Shaping a nanobody against a DUF1491 protein

A tryptophan sat in a helix near the start of our target, a DUF1491 domain-containing protein from Alphaproteobacteria. It belonged to a binding site built from helices, strands and loops, and the binder was a 117-residue nanobody. Every structure and binding outcome here was predicted by a model, and none should be taken as an experimental result.

The target sequence was: MLHELKTEIWVGALIARAQIAGASAYVVKKGDLDVGSVIVKTASLNCPAELLVPSRNMSGDVIFVRFEPNQRLDGSVERSREFAIDQYIQKRIAQDRDLWVVEIEDKHGRNFLIEPVE

The starting nanobody was: QVQLAESGGGLVQPGGSLRLSCSASGGSGGIEFMGWYRQAPGKQRELVASITIVWFESTNYADSVKGRFTISRDNVEKRVYLEMNNLKPEDTAVYYCNADVRAIDYWGQGTQVTVSS

The predicted pose of the binder on its target:
């Protein structure tokens, strides 16, 4: 069902779910309306930033996975987590003109995805 | 841990063709992105061509290579190819394979492409 939706509609539904729950959600970068992929950043004052990246499980179903900043580079990740996420977002934007980036600001750190997050 | 290996580079005359191959080994599942970057002497690394393979397969090309280069993949063999036609001296660079596997970024070691008379 969800991978059959035009991307613009899928993004609109995500944003609506977040807004109904009292979160702030917005499109940081608009991609292809029909077939763009979407990455979702969550951030808040009380929760560490996260980035959720679409992938597929072994059955071929769309899932999301959490981006894990590279701890091996300097061994100190705390102050650089959101920076690492933002650097990865910029890499993905440069790699894929069709990409959407959505940011969600929720005091409980929710992402409002209905797909599995692994 | 994924390892990427490039092959197919070499010396070719202007107007010639080369086919680069990148194979991914190790790791399991979840290739979301595969692409080719290049870096010429004295320049920064730039995206040449990419495939996003999550929702729909979508290809992207740098403007300087559109119509001359074609990216493709073989999902069974976990390979991506770059067909380079009508090569120009400006295409001379080290070409790097890049892949995102379960949101982790991997790079190959690079293969030299030289376009010269």

Numbering ran sequentially along each chain. All mutations were in the binder, and each step was compared with the baseline, the best design up to that point.

We began with G30A+T52D, after which predicted affinity was lower. G30 in CDR1 had made no steady contact, while T52 in CDR2 had hydrogen-bonded to target D96. An aspartate there might have been repelled, but the model found no reliable pose, and neither mutation was tested alone.

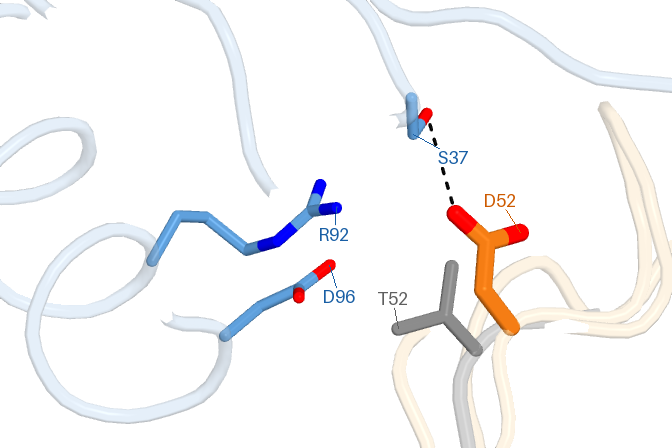
T52D near target S37, R92 and D96, with the old side chain gray, the new one orange and target residues blue. Each close-up shows one of several predicted models, with close polar atoms joined by dashes; some don't hold up in repeat predictions, and the text doesn't count them.

For F56V in CDR2, the computed verdict was steady binding. Valine touched target V35 as the phenylalanine had, and the binder's W55 traded target V38 for V35. A smaller hydrophobic group apparently sufficed, and the baseline stayed.

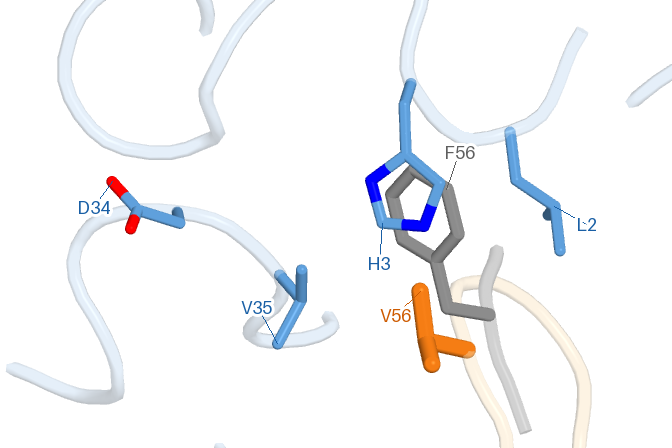
F56V beside target L2, H3, D34 and V35.

Once R102T was made in CDR3, the binder was expected to grip more loosely. The arginine had only grazed target V65, and the variant could not be placed with confidence, so the contacts left this loss unexplained.

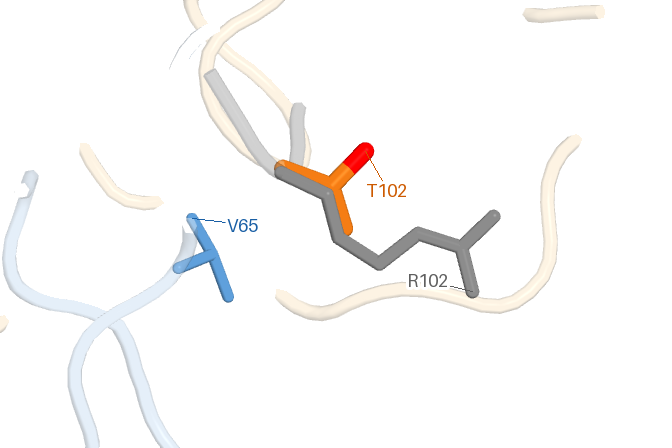
R102T beside target V65.

By the model's reckoning, T52R was a stronger binder, and it became the baseline. Threonine's hydrogen bond to target D96 gave way to salt bridges with target D96 and D98, so a long, positive side chain seemed to suit this acidic loop. The binder's F33 also gained contact with target R92 and D96, although its V54 let go of target P54, S55 and R56.

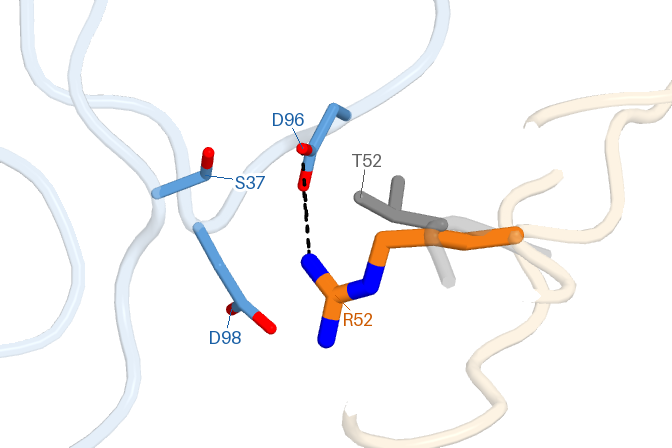
T52R with target S37, D96 and D98.

Relative to that baseline, D100V in CDR3 made the predicted interaction far stronger, and it was carried forward. The aspartate had hydrogen-bonded to target Y88, whereas valine lay against target R92. Meanwhile the binder's R52 settled against target S37 and D96 and bonded to the backbone of target V35. Why remove an acid near a basic helix? Burying a charge costs it its water, and valine may have avoided that price.

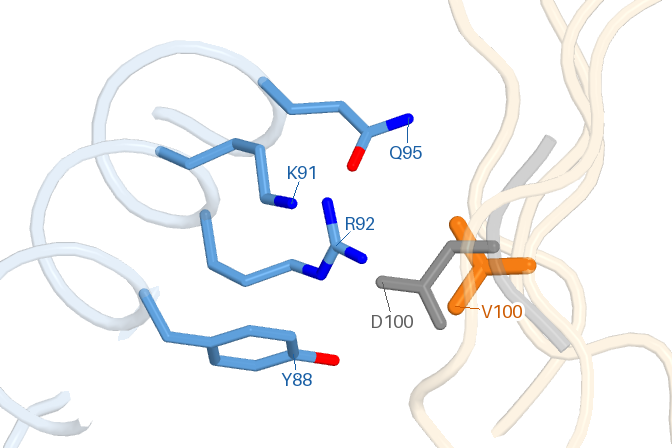
D100V among target Y88, K91, R92 and Q95.

Variant V54L, in CDR2, behaved in the model as a compromised binder. Leucine kept target P54 and S55 and added R56, but its neighbor W55 lost target W10, S37 and V38. The extra bulk probably nudged that ring out of its seat.

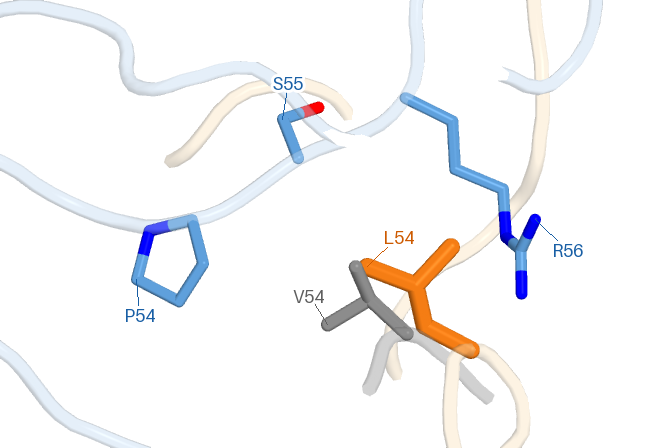
V54L against target P54, S55 and R56.

After G30P+E32D in CDR1, predicted affinity was higher, and the pair joined the baseline. Glycine had scarcely reached the target, while proline rested on target R56 and N57. D32 kept the glutamate's hydrogen bond to target S55 and added a salt bridge to R56, which also bonded with the backbone of the binder's I31. A stiffer loop and a better-placed acid were both plausible reasons, and this step could not separate them.

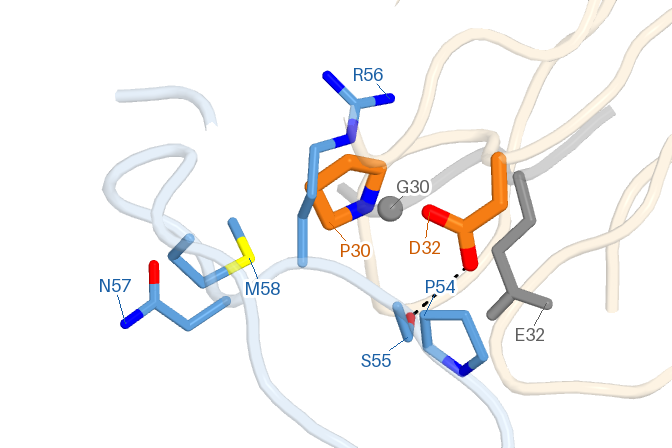
E32D and G30P along target P54, S55, R56, N57 and M58.

For W55F in CDR2, the modelled verdict was worsened binding. The tryptophan had nestled among target H3, W10, S37, V38, P54, V62 and F64, with hydrogen bonds to target T7 and the G36 backbone. Phenylalanine, smaller and without a ring nitrogen, lost those bonds and much of that pocket. The binder's D32 also lost its salt bridge, suggesting that the tryptophan helped position CDR1.

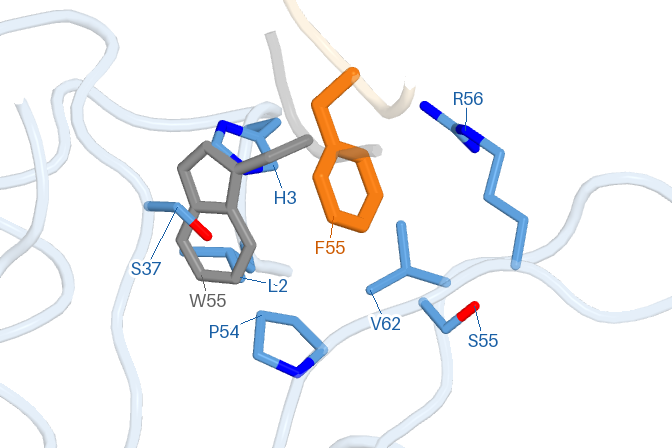
W55F with target L2, H3, S37, P54, S55, R56 and V62.

With S58Y+N98Y, the binder was predicted to hold the target far more loosely. In CDR2, Y58 kept serine's hydrogen bond to target D98 and also touched target V35. In CDR3, Y98 merely leaned on target Q95, where asparagine had made a hydrogen bond, and the binder's N60 lost its bonds to target Q95 and R97. Either ring may have crowded this polar patch.

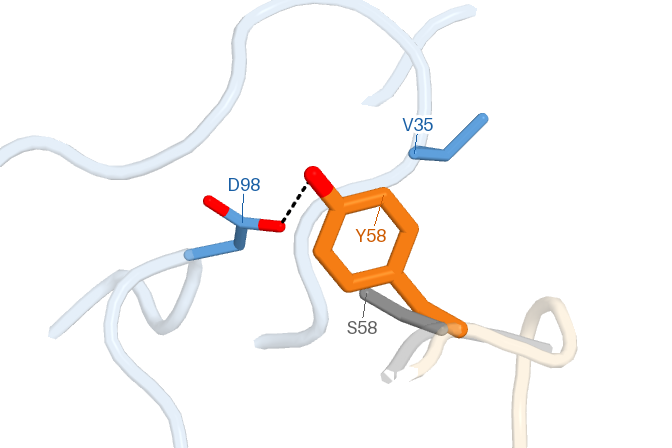
S58Y beside target V35 and D98.

The model rated I31Q+F56M about as good as the baseline, which stayed. Position 31 bonded to target R56 through its backbone, something glutamine could do as well as isoleucine. Methionine at 56 gave up target H3 but kept V35, again suggesting some tolerance there.

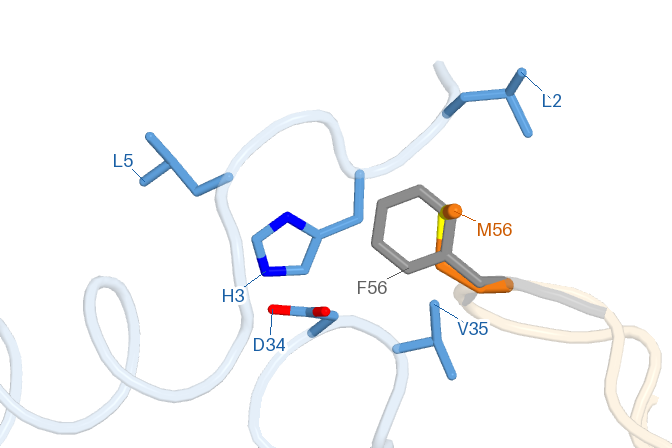
F56M near target L2, H3, L5, D34 and V35.

Against the baseline, D32A+R52Y made the computed interaction far weaker. Alanine still touched target S55 but lost the hydrogen bond to it and the salt bridge to target R56. Tyrosine kept target S37 but lost the salt bridge to D96 and the bond to the V35 backbone. The whole pose shifted, perhaps because charge pairing had anchored it, though neither mutation could be blamed alone.

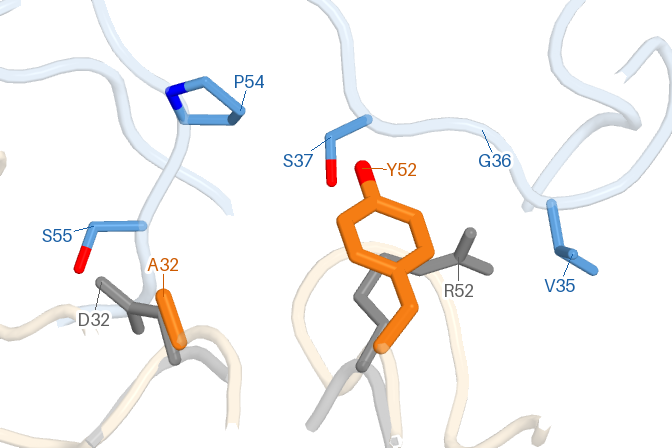
R52Y and D32A with target V35, G36, S37, P54 and S55, the old binder laid onto the new pose.

Variant P30W+R102L came out as a poorer binder in the prediction. Tryptophan spread over target R56, M58, S59 and G60, beyond proline's reach, and bonded to the backbone of target N57 and M58. Leucine only brushed the surface, whereas R102 in this baseline had rested on target V65 and paired with target E118. Losing that pairing, or proline's stiffness, may have outweighed the added contact.

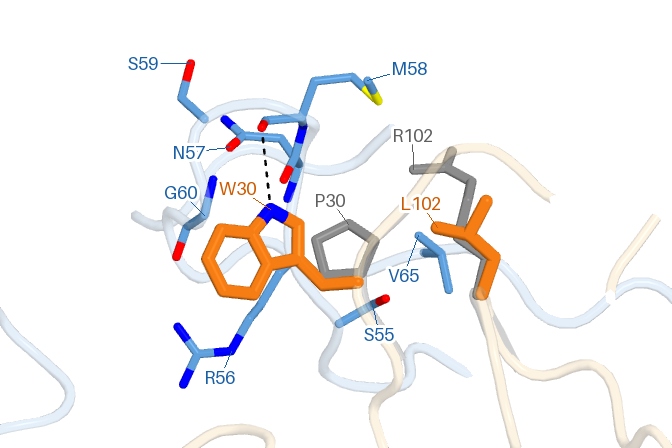
P30W and R102L with target S55, R56, N57, M58, S59, G60 and V65.

After F33Y+S50N, predicted affinity was about the same, so the baseline held. Tyrosine in CDR1 gave up target Q95 but added a hydrogen bond to its contact with target D96. Asparagine in CDR2 bonded to the target Q95 backbone just as serine had. It looked like an even trade.

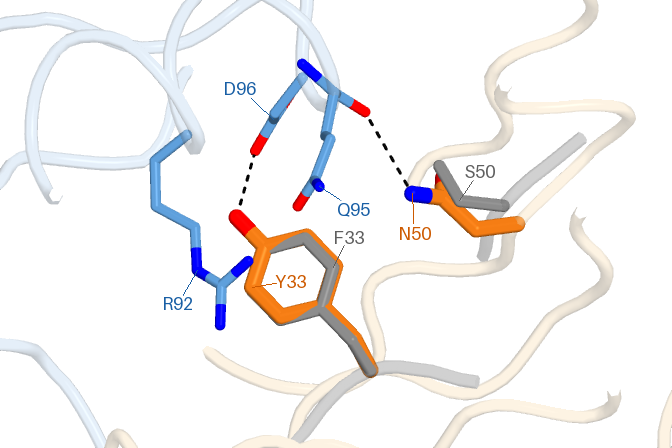
F33Y and S50N facing target R92, Q95 and D96.

For S50R, the computed verdict was much worse binding. Arginine formed a salt bridge with target D96, but it gave up serine's bond to the target Q95 backbone and came close to the like charge of target R92. The binder's F33 and R52 also lost their close fit against D96. Repulsion and crowding probably cost more than the new bridge repaid.

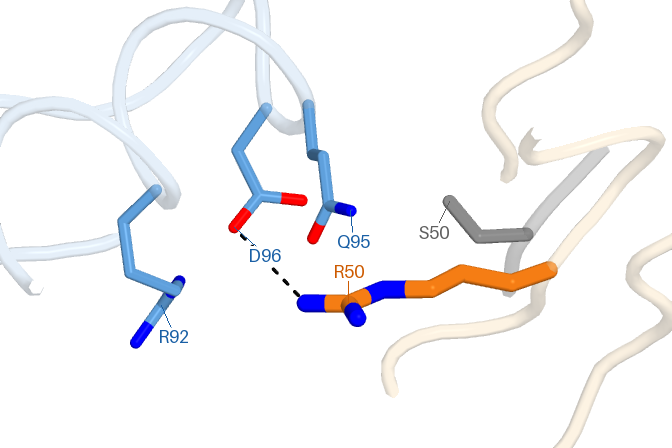
S50R among target R92, Q95 and D96.

Once D105G was made in CDR3, the expected grip was looser. The aspartate had formed salt bridges with target K91 and R92, while glycine only skimmed target R72 and L73. New contacts from the binder's I104 and W107 to target Q71 and L73 apparently did not make up for the lost charge pairing.

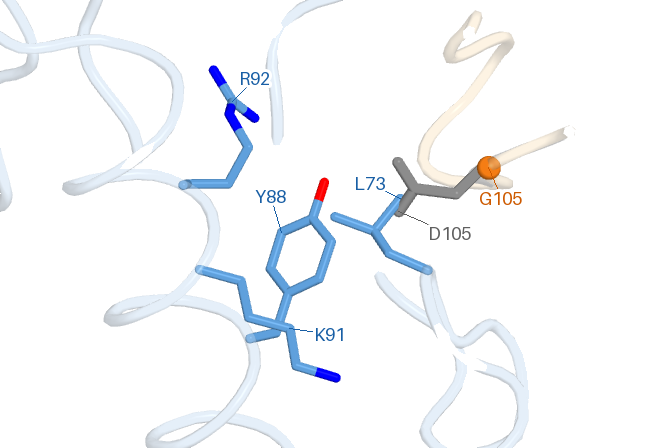
D105G with target L73, Y88, K91 and R92.

By the model's estimate, F56Y+N98L was a far weaker binder. Y56 kept target H3 and V35 and added hydrogen bonds to the backbone of target H3, E4 and L5. Leucine at 98 lost asparagine's bond to target Q95 and hardly reached it, and the binder's D105 lost its bridge to target R92. Both pairs that replaced N98 had fared very badly, which cast suspicion on that position without isolating it.

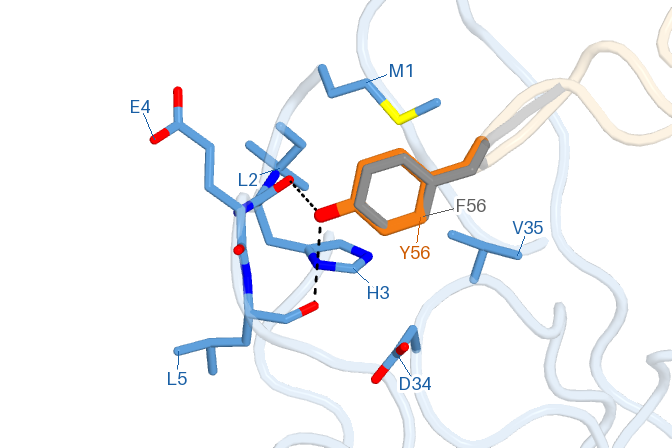
F56Y near target M1, L2, H3, E4, L5, D34 and V35.

The best design overall was therefore G30P+E32D+T52R+D100V, predicted to bind far better than the start, with a confidently modelled interface.

Its sequence was: QVQLAESGGGLVQPGGSLRLSCSASGGSGPIDFMGWYRQAPGKQRELVASIRIVWFESTNYADSVKGRFTISRDNVEKRVYLEMNNLKPEDTAVYYCNAVVRAIDYWGQGTQVTVSS

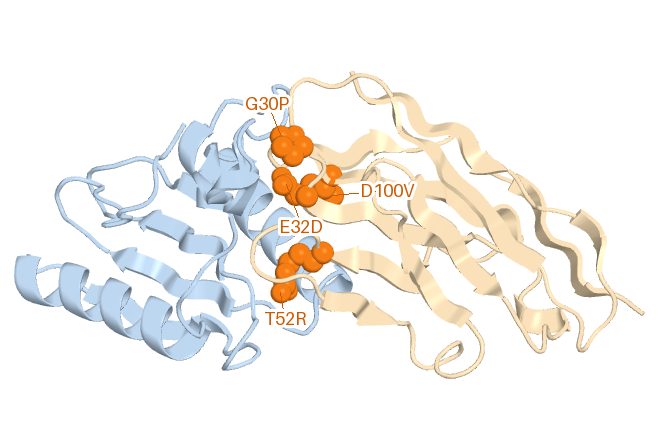
The final complex, with the target pale blue, the binder pale orange and side chains that differ from the start as orange spheres.

So what did this target want? The predictions favored tryptophan at binder position 55, filling the pocket by target W10, with a compact valine beside it at 54. They favored matched charges: arginine at 52 for target D96, aspartate at 105 for target K91 and R92, and arginine at 102 near target E118. Proline at 30 and aspartate at 32, as a pair, suited the stretch around target R56. Valine beat aspartate at 100, although it made no steady contact in the final model. Near target Q95, small polar residues at 50 and probably 98 were preferred, while 56 accepted several hydrophobic side chains against target V35.

The predictions argued against shrinking the ring at 55, enlarging 54, putting arginine at 50, or giving up the established salt bridges, even when a replacement brought new contacts of its own.